User: The target is bacterial GDP-mannose pyrophosphatase.

Target sequence: MIKKWDTISERTVGNFKIFDLSWIKRRNSDLNKEGEFVVLKSPQWVNIIPVTSEGNVVLIEQYRHGTDEITLEVPGGLVEKNENPRIAAQRECQEETGFAGNGEAELLGENIPNPAFLTNTCHSYVWFNCKKVSGQKLDRHEDINVIEVPLTEIKKMILEGRIKHSLVLTAFFFYFLKVENLTLPINK

Starting minibinder: MERLRKALNEVAEYFTEEEAAEIRKAIEDGDKKKIKKLLEEYGPGKGIRAEYAYSIAMYELNR

Predicted starting complex, target first:
């Protein structure tokens, strides 16, 4: 019943470093409606849950200009041009925390951060048997504090509202669903 | 102590009979260094559920 609108035209307003801002003119012929809509074009995002060989999760604290607050998150960032998302997640983890795991990070799931105006996806990973292998390598405007918390405390921290970032919550949602070994009905 | 025993039992469910027997003997002997060595050898790489149980057991062992 709901149908996609046709794209009539698009004009790029500008590049704002982490996204391009565009106006997209669209038409719904069934409703005889037309409008211009703001769309932010962003590269793919990744995040990653690093689990240490001692049973801790490596979290980061970071000031976020959008909400004007310090948030508790997992490592993550943008997928660079021509970069594999798993490689990007591992790179961001090591750059932001100095931790690296044994073997390849495992994909937990994908989400759409905000389909109302963002064009991108976020891929969430888990990386096991992490240990500190280097110092942090932060960008000029990054100030990231690294903390380790027991894996057993994560659910409580979520329930207490200490972890609020929606992409971080979604990463843990995928992780705990896989841990719970939920069996979906077959043929029902 | 009680938490550690519970965590070790949960991770052991993912081990072979031979692996679990070695760990149980180390538990009976009270040999934490041996338990840690065996978990490090046998625990990793058995899938997400096993890795979760392994992580909890390693945390409790190192407290």
């Amino acid at each position: 019943m709901i149908k996609k609108w046709d794209t009539i035209s698009e004009r790029t307003v500008g590049n704002f470093k982490i996204f391009d801002l565009s106006w997209i003119k669209r038409r719904n012929s069934d409703l005889n409606k037309e409008g211009e809509f703001v769309v932010l074009k962003s590269p793919q995002w990744v995040n990653i849950i690093p689990v240490t060989s001692e049973g801790n999760v490596v979290l980061i604290e970071q000031y976020r200009h959008g909400t004007d607050e310090i948030t508790l998150e997992v490592p993550g960032g943008l997928v660079e041009k021509n970069e594999n998302p798993r490689i990007a997640a591992q790179r961001e983890c090591q750059e932001e925390t100095g931790f690296a795991g044994n073997g390849e990070a495992e994909l937990l799931g994908e989400n759409i951060p905000n389909p109302a105006f963002l064009t991108n996806t976020c891929h969430s990973y888990v990386w096991f048997n992490c240990k500190k292998v280097s110092g942090q390598k932060l960008d000029r405007h990054e100030d990231i504090n690294v903390i380790e918390v027991p894996l057993t405390e994560i659910k409580k921290m979520i329930l207490e509202g200490r972890i609020k970032h929606s992409l971080v919550l979604t990463a843990f949602f995928f992780y705990f669903l896989k841990v719970e070994n939920l069996t979906l009905p077959i043929n029902k | 102590m009680e938490r550690l025993r519970k965590a070790l039992n949960e991770v052991a469910e993912y081990f072979t009979e031979e692996e679990a027997a070695e760990i149980r003997k180390a538990i009976e002997d009270g040999d934490k260094k041996k338990i840690k060595k065996l978990l490090e050898e046998y625990g990793p790489g058995k899938g997400i559920r096993a890795e979760y149980a392994y992580s909890i057991a390693m945390y409790e062992l190192n407290r």

All structures and binding outcomes here are computed predictions, with none measured.

How does the binder fare with Glu17→Lys/Pro44→Lys/Tyr54→Arg/Tyr59→Ala?

Reply: This candidate is computed to be strongly favorable and becomes the template for further swaps. In the binder's fourth helix, Arg54 hydrogen-bonds to target Asn129, which the tyrosine only grazed. Ala59 sits against target Gly55 and Thr152, whereas Tyr59 leaned on target Pro150. Neither lysine makes a lasting contact. A smaller residue at 59 may let the helix settle closer, but the combination isolates no single swap.

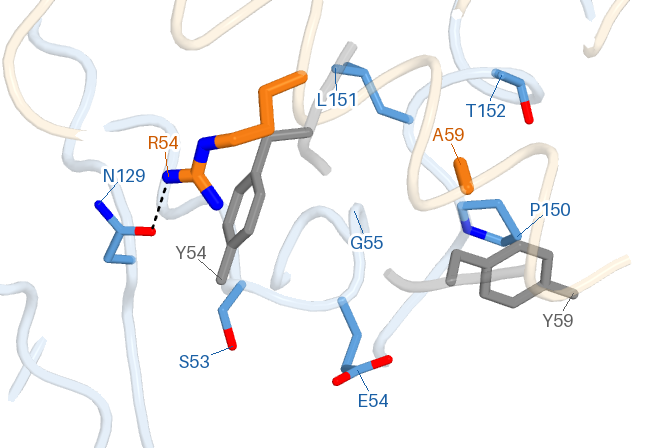
Tyr59→Ala and Tyr54→Arg near target Gly55, Asn129, Pro150 and Thr152, with old side chains gray, new ones orange and target residues blue. Throughout, dashed lines are the polar contacts of just the one model drawn; the discussion ignores those that don't recur across predictions.

User: What about Arg49→Tyr/Ser55→Thr/Met58→His/Asn62→Lys?

Reply: The set is computed to be strongly unfavorable, so the template stays. All these positions lie in the fourth helix. In the template, Arg49 hydrogen-bonds to the backbone of target Lys178, Ser55 brushes target Val51, Gly55 and Leu151, and Met58 and Asn62 engage target Glu54. The candidate cannot be placed reliably on the target, leaving its contacts and the responsible swap unknown.

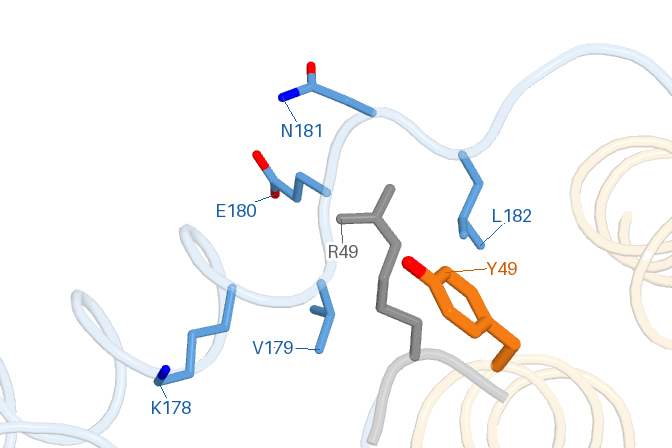
Arg49→Tyr overlaid on the template's pose, beside target Lys178, Val179 and Asn181.

User: What does Ala57→Leu do?

Reply: It is computed to be favorable and is carried forward. Although it belongs to the fourth helix, neither residue stays in touch with the target. Elsewhere, binder Glu51 gains a hydrogen bond to target Asn129, and binder Ile48 trades target Val179 for Val126. Leucine might steady the binder's own fold, an indirect effect that these contacts cannot establish.

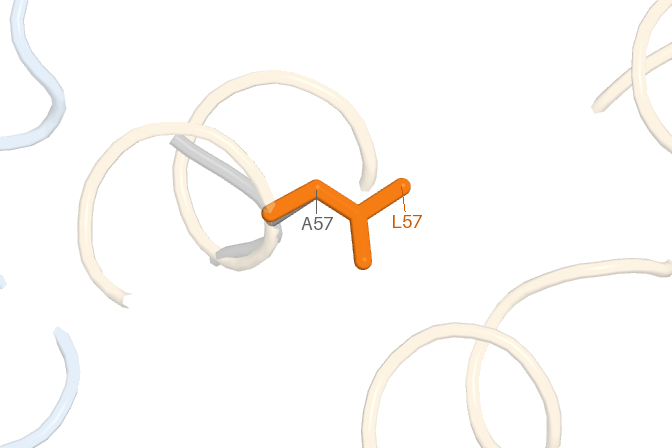
Ala57→Leu, with no target residue close enough to draw.

User: And Glu13→Lys/Thr16→Ser?

Reply: Computed to be favorable, this pair joins the template. Glu13, in the binder's first helix, skims target Asn181, while Lys13 has no stable partner. Position 16, in the following loop, stays off the target either way. The contacts don't explain the gain.

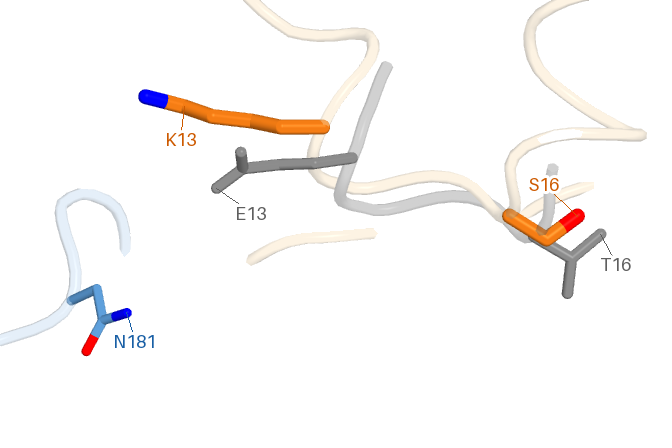
Glu13→Lys and Thr16→Ser, shown with target Asn181.

User: How does Tyr52→Leu/Arg63→Tyr turn out?

Reply: It is computed to be highly unfavorable and is dropped. The template's Tyr52 nestles among target Leu151, Tyr175, Phe176 and Val179, a hydrophobic patch well suited to an aromatic ring. Its terminal Arg63 hydrogen-bonds to target Thr152 and forms a salt bridge with target Glu153. No dependable binding arrangement emerges for the candidate. Leucine may underfill the patch, and tyrosine cannot form the salt bridge, so either swap could be responsible.

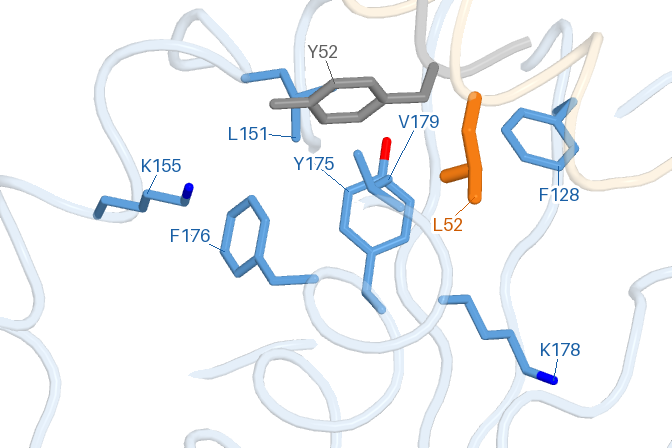
Tyr52→Leu beside target Leu151, Tyr175, Phe176 and Val179.

User: What happens with Ile56→Ser?

Reply: This swap alone is computed to be strongly unfavorable, and the template keeps isoleucine. From the fourth helix, Ile56 presses against target Leu151 and Thr152, which the small, polar serine hardly reaches. Binder Glu60 gains a hydrogen bond to target Thr152, but that apparently cannot make up for the lost nonpolar contact.

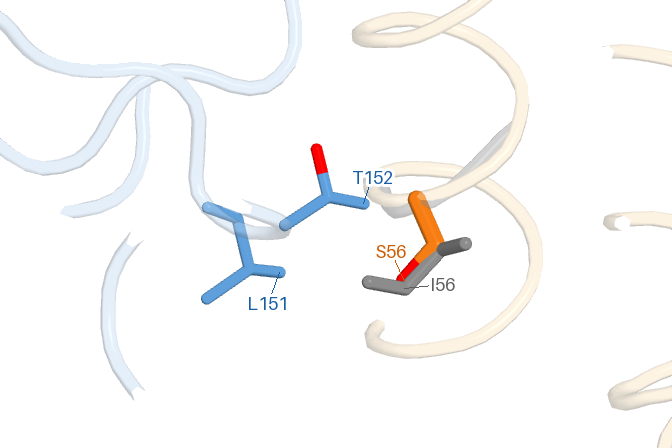
Ile56→Ser next to target Leu151 and Thr152.

User: What about Arg54→Lys/Ser55→His?

Reply: Together they are computed to be unfavorable, so neither is kept. Lys54 preserves arginine's hydrogen bond to target Asn129. Where Ser55 made only light contact, His55 rests against target Val51, Gly55 and Phe128 and hydrogen-bonds to the target's Thr52 backbone and Asn129. Binder Lys44 also reaches target Asn102. The added contacts don't account for the decline. Burying a larger polar ring may carry a cost, though the lysine swap could also contribute.

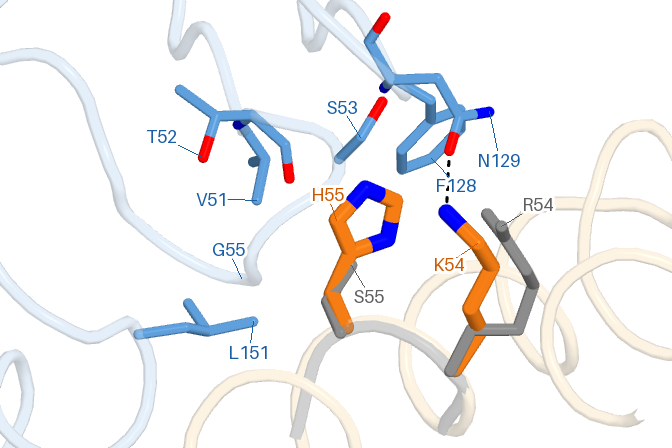
Ser55→His and Arg54→Lys among target Val51, Thr52, Gly55, Phe128 and Asn129.

User: And Arg49→Lys/Ile56→Tyr?

Reply: The outcome is computed to be unfavorable, leaving the template unchanged. Lys49 still touches target Val179, but exchanges arginine's hydrogen bonds to the target's Lys178 and Val179 backbone for one to target Asn181. Tyr56 retains target Thr152 and loses Leu151, while binder Met58 picks up target Gly55. Given the serine result, weaker contact with Leu151 is a plausible cause, although the pair doesn't isolate it.

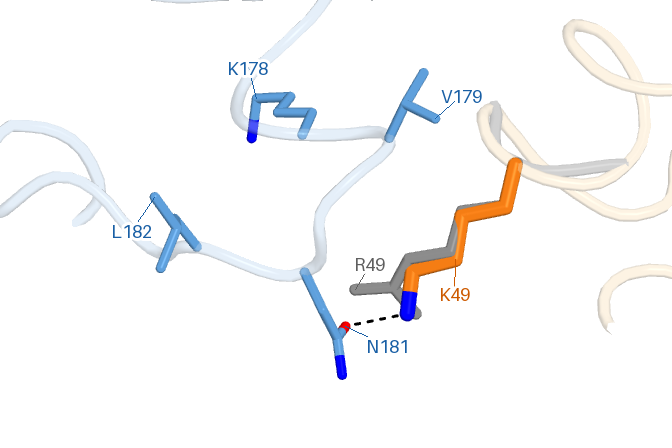
Arg49→Lys near target Lys178, Val179 and Asn181.

User: How does Ala50→Lys fare?

Reply: Lysine here is computed to be favorable, and this candidate becomes the template. Position 50 lies in the fourth helix, yet neither side chain has a persistent target partner. Lysine generally suits an exposed helical position, but the contacts offer no explanation for the improvement.

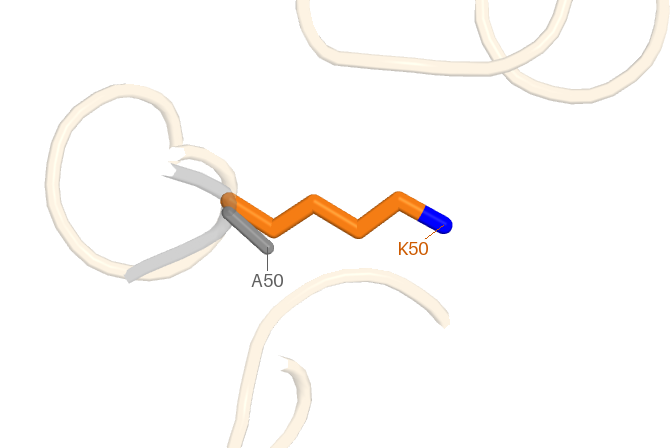
Ala50→Lys, with no target residue within drawing range.

User: What does Lys34→Glu do?

Reply: It is computed to be neutral, so Lys34 stays. This position in the binder's third helix is off the interface before and after, which probably explains why reversing its charge matters so little.

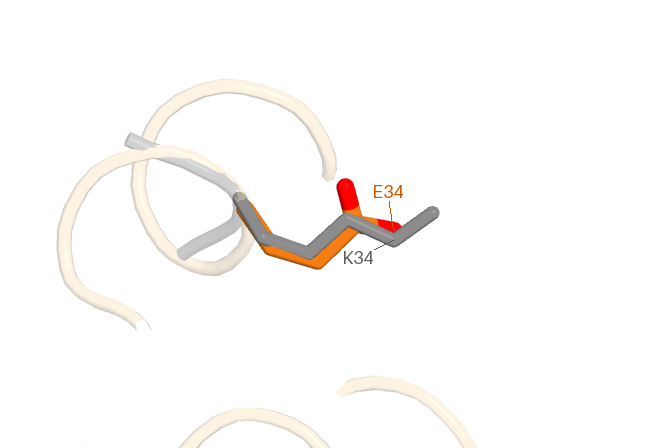
Lys34→Glu, with no target residue near enough to show.

User: And Glu41→Lys?

Reply: Binding is computed to be essentially unchanged, and the swap is not adopted. Also in the third helix, position 41 forms no lasting target contact with either charge.

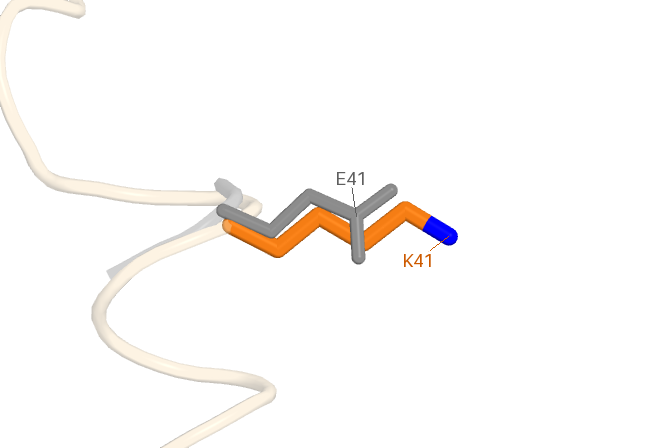
Glu41→Lys, with no target residue close enough to appear.

User: What about Ile56→Lys?

Reply: That swap is computed to be very unfavorable and is set aside. Lys56 keeps contact with target Thr152 but gives up isoleucine's contact with target Leu151. Its flexible, charged side chain is probably a poor match for that nonpolar neighbor. Serine, tyrosine and lysine all weaken or lose the Leu151 contact, suggesting that this site needs a compact hydrophobic shape.

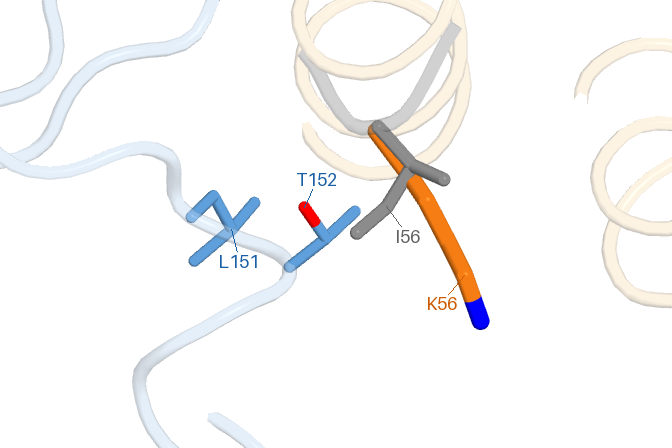
Ile56→Lys beside target Leu151 and Thr152.

User: How does Lys44→Val/Ala59→Tyr turn out?

Reply: The pair is computed to be strongly unfavorable, and the template stands. Lys44, in a binder loop, now lies against target Asn129, which the shorter valine only brushes. Ala59 now touches target Gly55 and Pro150, while Tyr59 keeps just Pro150. Binder Glu60 also loses target Thr152, and binder Asn62 loses its hydrogen bond to the backbone of target Glu54. The ring may prop the helix end away, but the valine could share the blame.

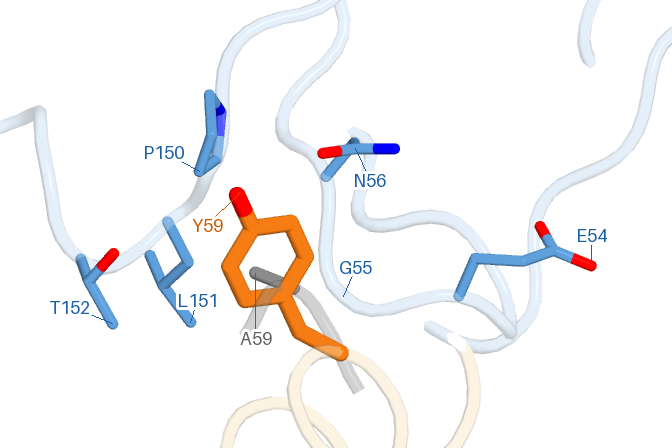
Ala59→Tyr near target Glu54, Gly55, Pro150 and Thr152.

User: What happens with Arg49→Ala?

Reply: The effect is computed to be about neutral, so arginine remains. Arg49 lies along target Val179 and Asn181, whereas alanine makes only glancing contact with target Val179 and Thr183. Binder Tyr14 gains contact with target Thr183, which may compensate. The long side chain looks dispensable here, hinting that the earlier setbacks involving position 49 were not simply due to losing arginine.

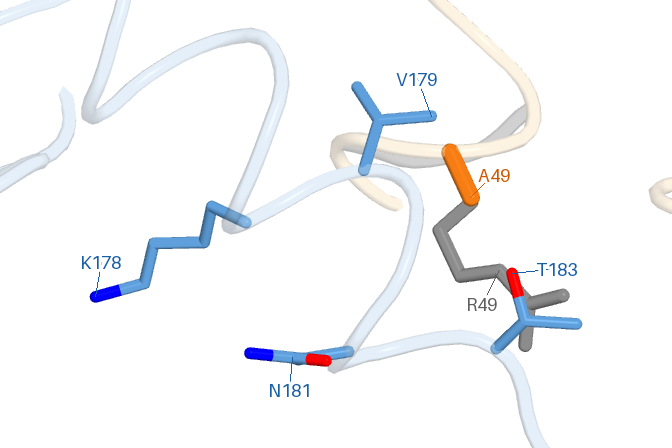
Arg49→Ala alongside target Val179, Asn181 and Thr183.

User: And Ile48→Tyr?

Reply: Tyrosine at 48 is computed to be highly unfavorable and is not retained. Ile48, in the fourth helix, fits against target Phe128, Tyr175 and Lys178. The tyrosine keeps those, adds target Leu108, Val126 and Val179, and hydrogen-bonds to the backbone of target Tyr175, while binder Arg49 loses target Asn181. The contacts alone don't explain so large a drop. The ring may be too bulky for the pocket, touching more while fitting less well.

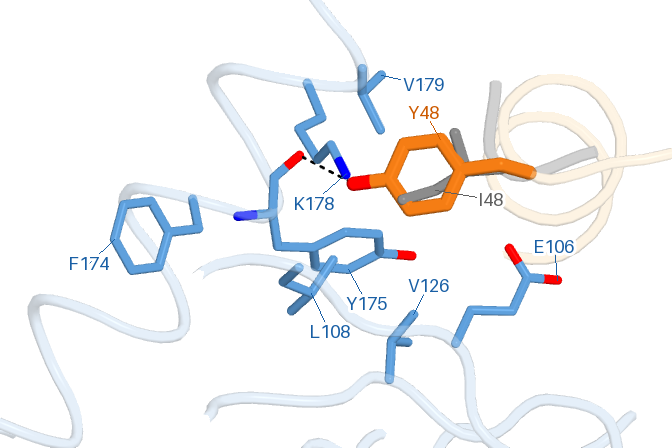
Ile48→Tyr among target Leu108, Val126, Tyr175, Lys178 and Val179.

User: What does Ala59→Phe do?

Reply: It is computed to be strongly unfavorable, so alanine stays. Phe59 keeps target Pro150 and makes a backbone-to-backbone hydrogen bond with target Glu54, but loses target Gly55. Other losses spread along the helix: binder Glu51 from target Asn129, binder Tyr52 from target Phe176, and binder Glu60 from target Thr152. Binder Ile48 does gain target Val126. This lone swap supports the inference that a bulky ring at 59 unseats the helix, consistent with both earlier candidates that changed this position.

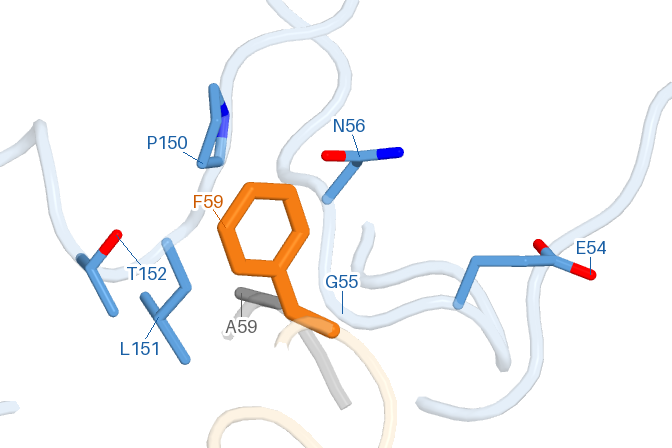
Ala59→Phe near target Glu54, Gly55, Pro150 and Thr152.

User: What about Asn9→Asp?

Reply: This is computed to be neutral, and the template keeps asparagine. Neither residue engages the target from this spot in the first helix, so the added negative charge seems to matter little.

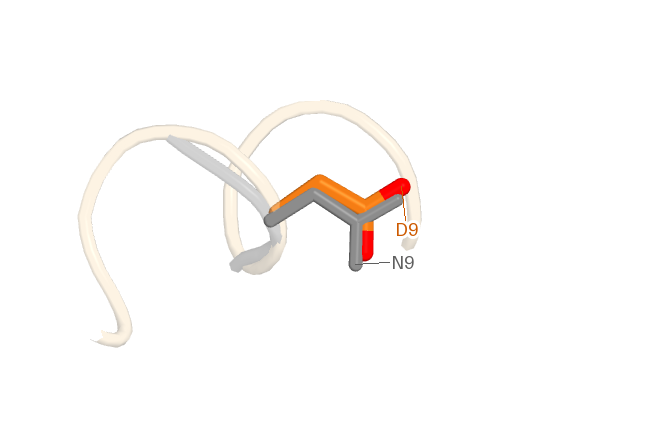
Asn9→Asp, with no target residue close enough to draw.

User: Which design comes out best overall?

Reply: The template established by Ala50→Lys, which is computed to be far more favorable than the start and has a confidently predicted interface. It carries Glu13→Lys/Thr16→Ser/Glu17→Lys/Pro44→Lys/Ala50→Lys/Tyr54→Arg/Ala57→Leu/Tyr59→Ala.

Final sequence: MERLRKALNEVAKYFSKEEAAEIRKAIEDGDKKKIKKLLEEYGKGKGIRKEYARSILMAELNR

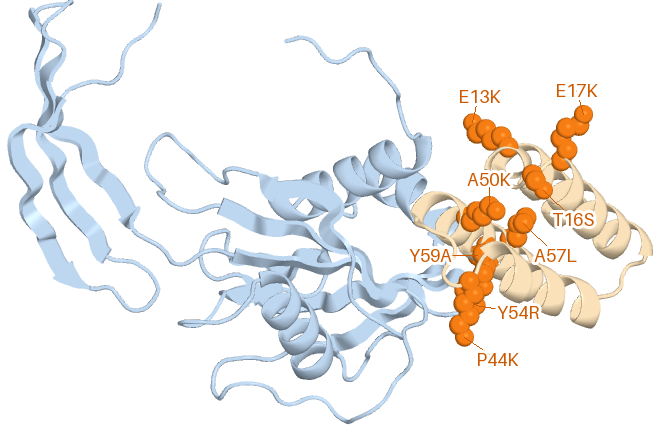
The whole final complex, with the target pale blue, the binder pale orange and side chains that differ from the start as orange spheres.

User: What does this target want from a binder?

Reply: The predictions favor a closely seated fourth helix with a hydrophobic face. They prefer compact, branched isoleucine at binder position 48, against target Phe128, Tyr175 and Lys178, and at 56, against target Leu151 and Thr152. Between them, binder Tyr52 covers target Leu151, Tyr175, Phe176 and Val179, though its importance is never tested alone. Position 59 does best with a small residue, alanine, beside target Gly55 and Pro150.

Around that core, the favored design has polar side chains: binder Glu51 and Arg54 hydrogen-bond to target Asn129, and binder Asn62 to the backbone of target Glu54. Binder position 49 tolerates alanine, and charge changes at 9, 34 and 41 make little difference. Positions off the interface can still help, as Leu57 and Lys50 do.

The predictions argue against aromatic bulk at 48 or 59, small polar or charged replacements at 56, and choosing a side chain merely because it touches more of the target.